Nanobody variants against a STAS domain-containing protein, examined one at a time

The target is a STAS domain-containing protein from Actinomycetota; the sequence shown may be one domain of a longer protein. The binder is a nanobody of 116 residues. Both chains are numbered sequentially from their first residue, not by an antibody scheme.

Target sequence: MRSPEAPLPEPVVWALGPGLARADIPGLCDRLEILLDAVDGVVEFDVSAVHRPDAVTVDALARLHLAARRRGRRIQISGASPGLVALLSLIGLADVLPLR
Starting nanobody, the first parent sequence: QVQLQESGGGLVQPGGSLRLSCAASGDVSSILLLGWYRQSPGKQRELVATIDREGEAAHVYSVKGRFTISRENAKNAWYLQMNSLKPEDTGVYYCHALLRRGRNSWGQGTQVTVSS

The site on the target combined a greasy patch with several charges. Helix residues I34, L35 and A38 lay near V39, and strand residues V12, V13 and W14 ran beside them. R31 supplied positive charge, while E10, E44 and D46 supplied negative charge.

In the starting nanobody, L32 and L33 of CDR1 met I34 and L35. In CDR2, T50 also met L35, D52 formed a salt bridge with R31, E54 lay against R31, and E56 and A58 lay against W14. The backbone of H59 hydrogen-bonded to the backbone of V13. Framework residues filled in the edges: L47 covered V12 and V39, Y61 hydrogen-bonded to E44 and R100, S62 to E10, and K64 paired with D46. The binder's E46 sat close to the target's E10, two like charges. These structures, and every verdict below, are computed; no experiment stands behind them.

The first variant carried T50->Q. T50 is a small CDR2 residue that rested on the target's L35. The variant scored far below the parent sequence, which was kept. The model found no dependable placement for it, so Q50 has no contacts to read. A longer, more polar side chain probably suited the space beside L35 poorly.

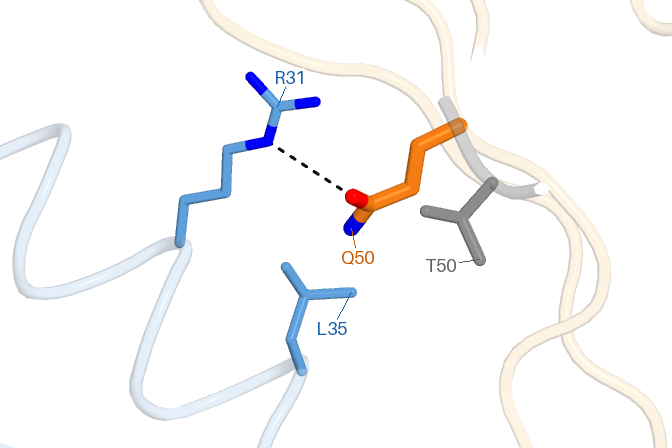
T50->Q in close-up, with the old side chain gray, the new one orange, and target residues R31 and L35 blue. The close-ups each come from a single predicted structure, whose polar contacts are dashed; only those that persist from model to model count as bonds in the text.

The next variant combined L32->H, L33->I and E54->A. The two leucines covered I34 and L35, and E54 lay along R31. The calculation strongly disfavored the trio, and the parent sequence stayed. No reliable pose emerged. Losing E54's negative charge near R31 may have hurt, but the three mutations cannot be separated here.

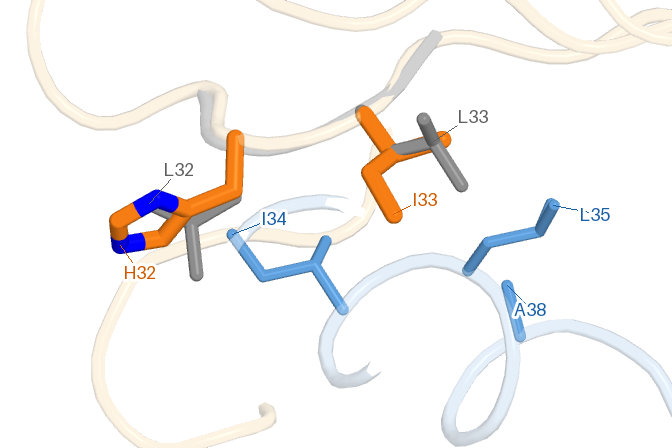
L32->H and L33->I laid onto the parent's pose, with target residues I34, L35 and A38.

L98->S changed a CDR3 residue. L98 only grazed the target's I34, D37 and A38. The variant scored far above the parent sequence and replaced it. S98 touched even less, just the edge of A38, so added contacts do not explain the gain. One inference is that a large greasy side chain with so little to cover was a poor fit, and a small polar one cost less.

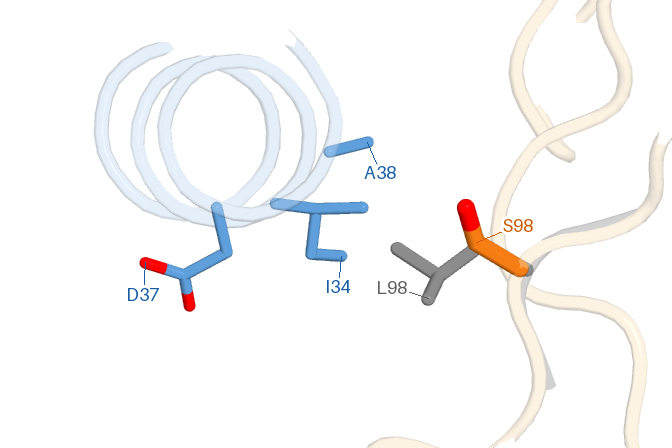
L98->S in close-up, with target residues I34, D37 and A38.

T50->Y returned to the CDR2 threonine facing L35, this time with a large aromatic ring. The variant was expected to be a much weaker binder, and the parent sequence, now with S98, was retained. Again the prediction settled on no trustworthy pose. Tyrosine is far bulkier than threonine, and the space near L35 probably could not take it.

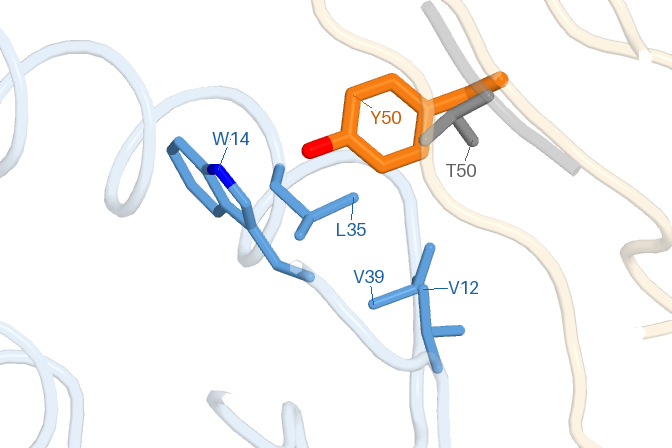
T50->Y in close-up, with target residues V12, W14, L35 and V39.

E54->D kept the negative charge but shortened the side chain by one carbon. E54 had lain against the target's R31. Predicted affinity fell sharply, and the parent sequence was unchanged. Yet D54 was modelled in a salt bridge with R31, which looks favorable on paper. The contacts therefore do not explain the loss; the shorter reach may matter, but that is a guess.

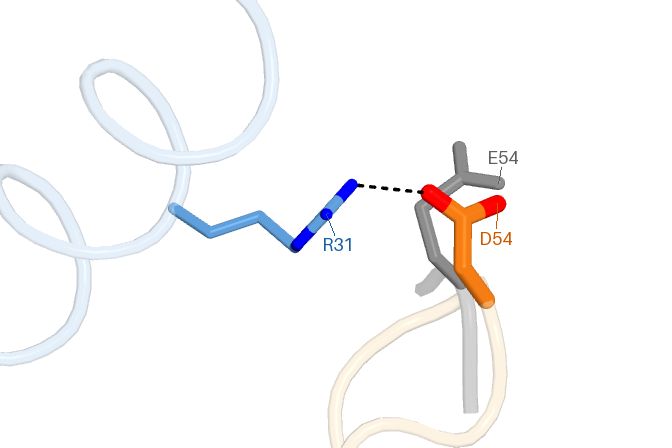
E54->D in close-up, with target residue R31.

L32->S replaced a CDR1 leucine that, in the current parent, made only light contact with I34. The variant was predicted to be strongly deleterious and was not carried forward. S32 did sit against I34, and Y61 gained a backbone hydrogen bond to E10, but E56 lost its contact with W14. Swapping a greasy side chain for a small polar one beside I34 probably gave up hydrophobic cover.

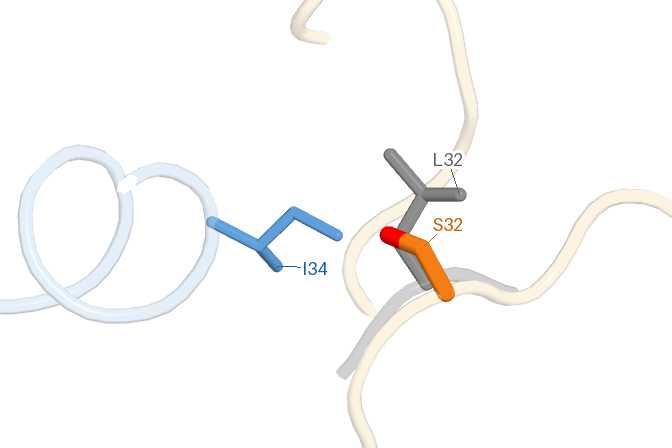
L32->S in close-up, with target residue I34.

L33->F tested the neighboring leucine, which covered the target's L35. Phenylalanine is also hydrophobic, but larger and flat. The variant scored far below the parent sequence, which remained in place. No contacts could be read, because the modelled pose was not dependable. Since greasiness was preserved, the likelier problem was size or shape.

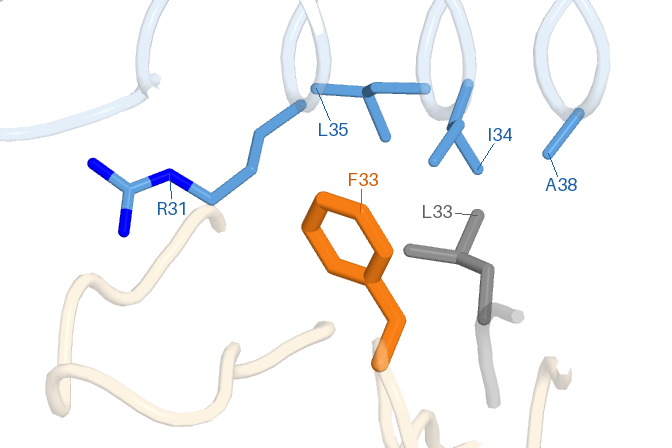
L33->F in close-up, with target residues R31, I34, L35 and A38.

A58->H enlarged a small CDR2 residue that rested on the target's W14. The calculation favored this variant, and H58 entered the parent sequence. The histidine reached V12 and L35 as well as W14, although T50 lost its own contact with L35. The wider aromatic surface probably covered more of this greasy strand and helix.

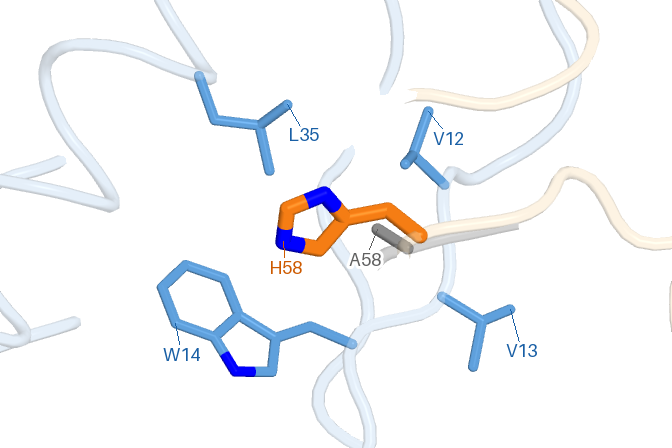
A58->H in close-up, with target residues V12, V13, W14 and L35.

Another variant joined D52->Q, A57->Y and H59->N. D52 held a salt bridge with R31, A57 skimmed V13, and H59 paired with V13 through its backbone. Together they were predicted to be deleterious, and the parent sequence stood. The side chain of Q52 hydrogen-bonded to the backbone of R31, and N59 kept the pairing with V13. However, the salt bridge was gone, E54 left R31, and the binder's R53 moved close to it. Two positive charges side by side may have contributed to the loss.

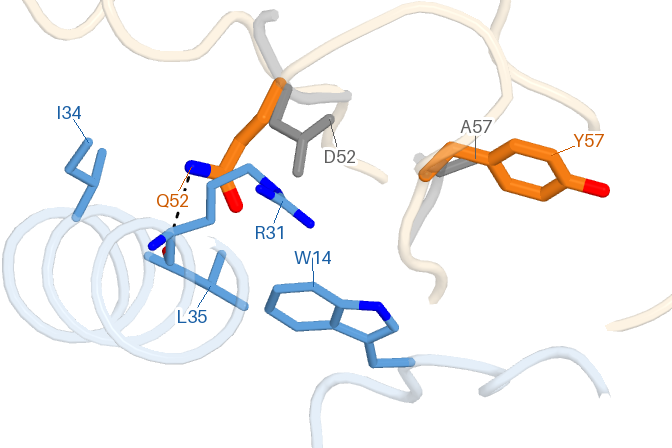
D52->Q and A57->Y in close-up, with target residues W14, R31, I34 and L35.

D52->N isolated a change at the residue that formed the salt bridge with R31. Asparagine is nearly the same size as aspartate but carries no charge. The variant was expected to bind far more weakly, so D52 was kept. It had no dependable pose. In this parent, the loss of a negative charge facing R31 is the natural suspect.

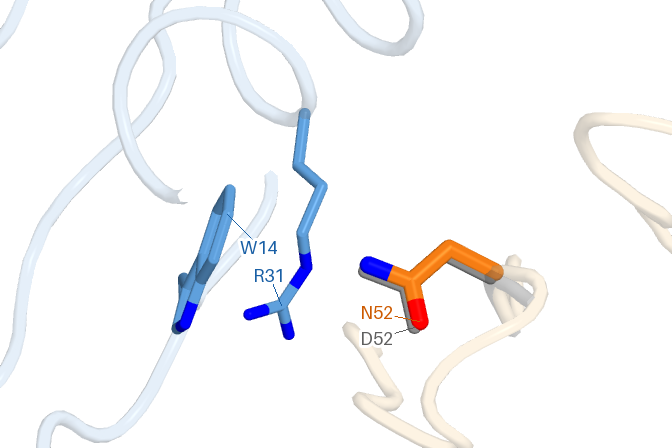
D52->N laid onto the parent's pose, with target residues W14 and R31.

L33->K put a long, positively charged side chain where a leucine had covered L35. Predicted affinity dropped heavily, and the parent sequence was retained. The model again failed to place the variant with confidence. A charge is costly to bury among I34, L35 and A38, and R31 nearby is positive too.

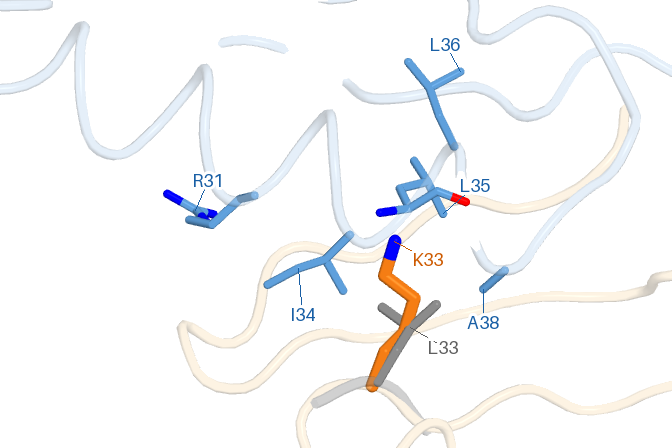
L33->K laid onto the parent's pose, with target residues R31, I34, L35, L36 and A38.

N104->Q lengthened a CDR3 side chain that had no lasting contact with the target. The variant was predicted to be neutral, and the parent sequence was left as it was. Q104 found no lasting contact either. A mild, polar-for-polar exchange away from the interface would be expected to change little.

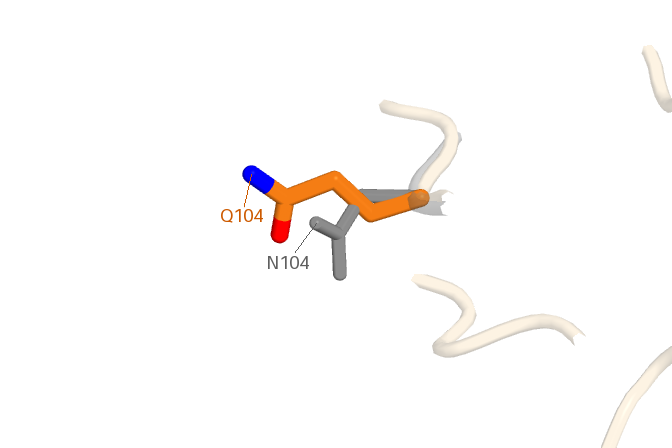
N104->Q in close-up, with no target residue close enough to be drawn.

E56->Y replaced a CDR2 glutamate that lay against W14. The variant scored below the parent sequence and was set aside. Y56 spread over W14, L28 and R31, so its own contacts grew. Elsewhere, D52 lost its salt bridge with R31, Y37 lost its hydrogen bond to the backbone of A38, and L47 lost V12. The added aromatic contact probably did not repay those losses, or the loss of E56's negative charge.

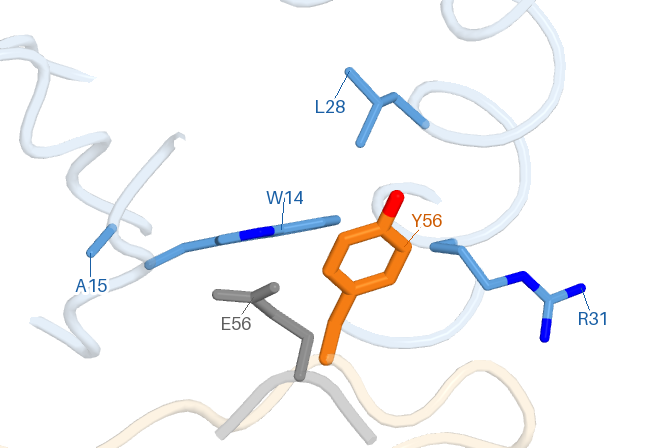
E56->Y in close-up, with target residues W14, A15, L28 and R31.

S98->T revisited CDR3, where S98 just met A38. Threonine is also small and polar, with one extra methyl group. The calculation saw no real difference, and S98 stayed. T98 rested more fully on A38, but the extra contact brought no predicted benefit, perhaps because it was so small.

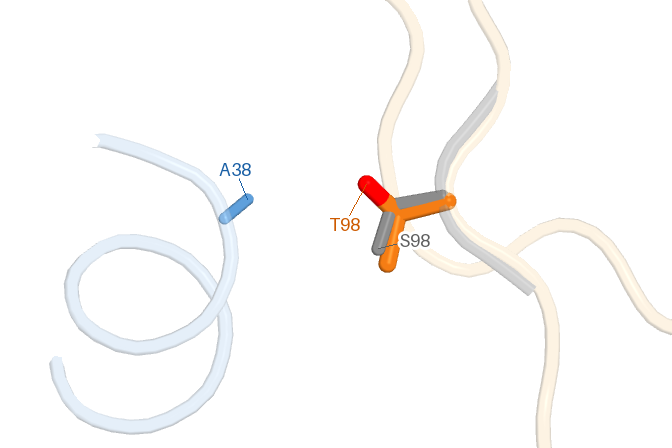
S98->T in close-up, with target residue A38.

A further variant combined L33->T, E54->P and S98->Y. These residues met L35, R31 and A38, respectively. The trio was strongly disfavored by the calculation, and none of it was adopted. No trustworthy contacts came from the model. L33->T removed hydrophobic surface and E54->P removed a negative charge, but how much each mutation cost is unknown.

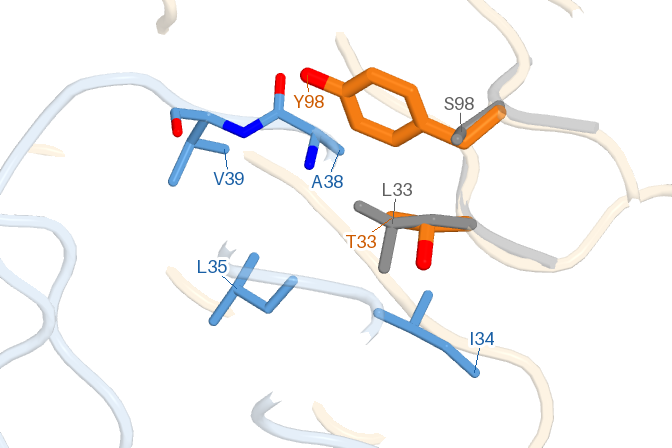
L33->T and S98->Y laid onto the parent's pose, with target residues I34, L35, A38 and V39.

D52->N, G55->D and H58->A then came together in CDR2. D52 held the salt bridge with R31, G55 had no lasting contact, and H58 covered V12, W14 and L35. The variant scored above the parent sequence, and all three mutations were carried forward. N52 only grazed W14 and R31, D55 still had no lasting contact, and A58 kept W14 alone. Meanwhile T50 regained L35, E56 reached R31, and V60 met V12. The swap left the loop's negative charge unchanged in total, which may be why losing D52 was tolerated here, but no single mutation can take the credit.

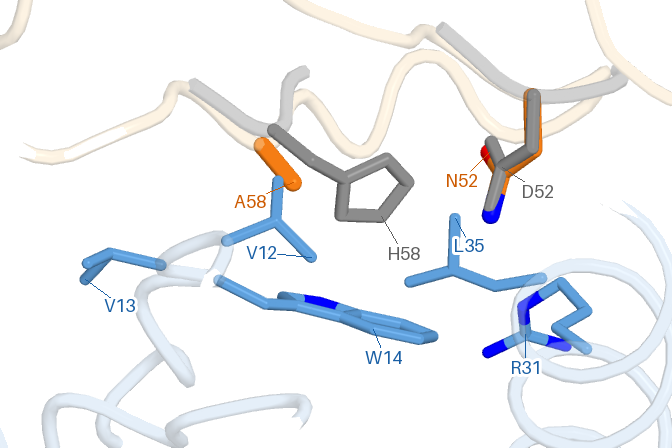
D52->N and H58->A in close-up, with target residues V12, V13, W14, R31 and L35.

The next variant held L33->Y, A58->K and H59->Y. L33 covered L35, A58 met W14, and the backbone of H59 bonded to that of V13. Predicted affinity fell far below that of the parent sequence, which was kept. No reliable pose was found. Polar or charged groups were introduced at greasy contacts, a plausible cost, though the mutations cannot be told apart.

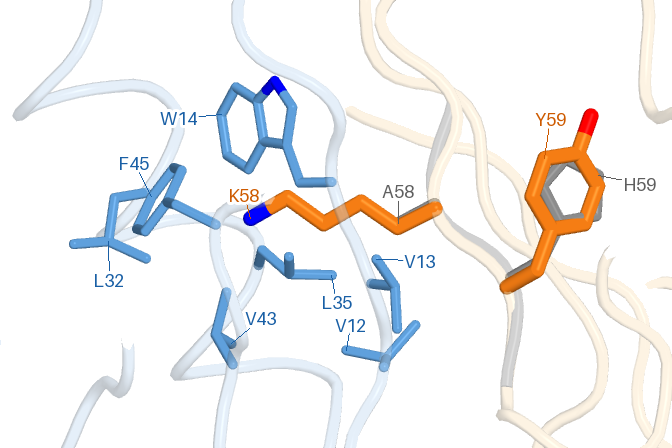
A58->K and H59->Y laid onto the parent's pose, with target residues V12, V13, W14, L32, L35, V43 and F45.

A58->I changed the small residue against W14 on its own. Isoleucine is greasy but much bulkier than alanine. The variant was expected to be a far weaker binder, and A58 remained. The nanobody shifted to a different pose, with I58 against G27, L28 and R31 instead of W14. The added bulk probably did not fit the current arrangement of the loop.

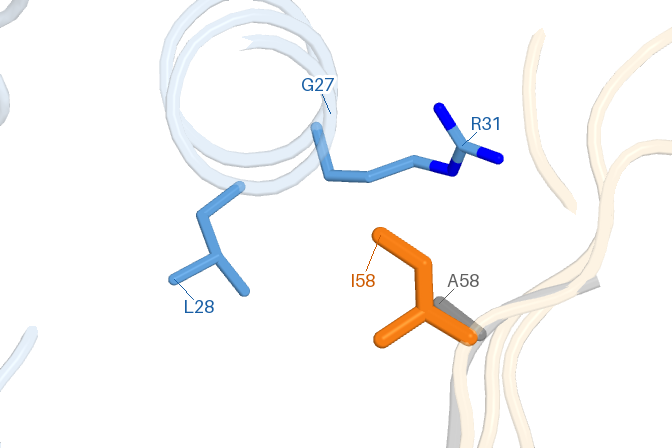
A58->I in the new pose, with the old binder laid onto it and target residues G27, L28 and R31.

L32->V, E56->W and A57->P formed another combination. L32 covered I34, E56 contacted W14 and held a salt bridge with R31, and A57 skimmed V13, W14 and A15. The variant scored far below the parent sequence, which was unchanged. The model gave no dependable pose. Removing E56's charge took away a partner for R31, a likely cost, but the other two mutations may have contributed.

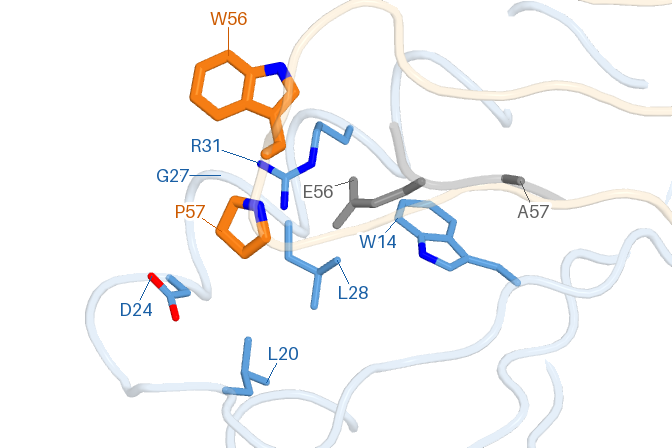
E56->W and A57->P laid onto the parent's pose, with target residues W14, L20, D24, G27, L28 and R31.

That was the last variant. The best design was the parent sequence formed by D52->N, G55->D and H58->A on top of L98->S. Because position 58 had returned to alanine, it differed from the starting nanobody at only three positions: N52, D55 and S98. It was predicted to be a far stronger binder than the start, with a confidently modelled interface.

Final nanobody: QVQLQESGGGLVQPGGSLRLSCAASGDVSSILLLGWYRQSPGKQRELVATINREDEAAHVYSVKGRFTISRENAKNAWYLQMNSLKPEDTGVYYCHASLRRGRNSWGQGTQVTVSS

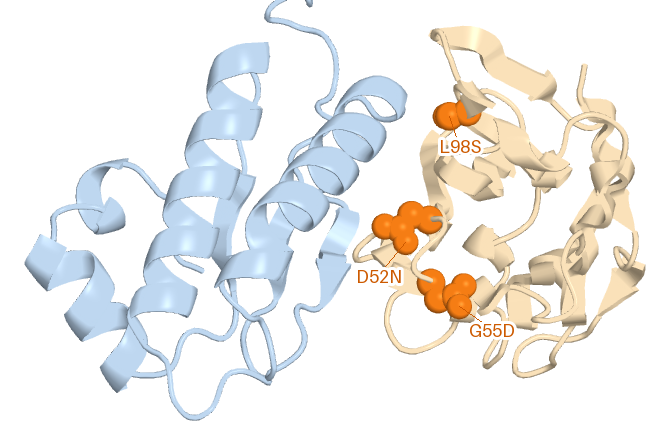
The whole final complex, with the target pale blue, the binder pale orange, and the side chains that differ from the start shown as orange spheres.

What does this target want from a binder? Over I34 and L35, the predictions favor leucine at binder positions 32 and 33. L32->S, L33->F and L33->K each failed alone, so neither greasiness nor size is enough by itself at position 33. Position 50, also facing L35, favors a small threonine over glutamine or tyrosine.

R31 wants negative charge nearby. Glutamate is favored at 54, where even aspartate did badly, and at 56, where tyrosine lost ground despite touching more. Position 52 depends on its surroundings: asparagine failed alone but was accepted alongside D55 and A58.

Against W14, position 58 took histidine in one parent and alanine in another, while isoleucine shifted the pose. At position 98, near A38, small polar residues are favored: serine clearly beat leucine, and threonine matched it. The backbone pairing of H59 with V13 is worth preserving, though changes at 59 were tried only in combinations. The framework contacts to E10, V12, V39 and E44 were never varied, so their importance is untested.

The things to avoid are bulk at position 50, charge at 33, and the loss of acidic side chains around R31 without compensation. A longer list of contacts is no guarantee either: several variants gained contacts and were still predicted to bind no better, or worse.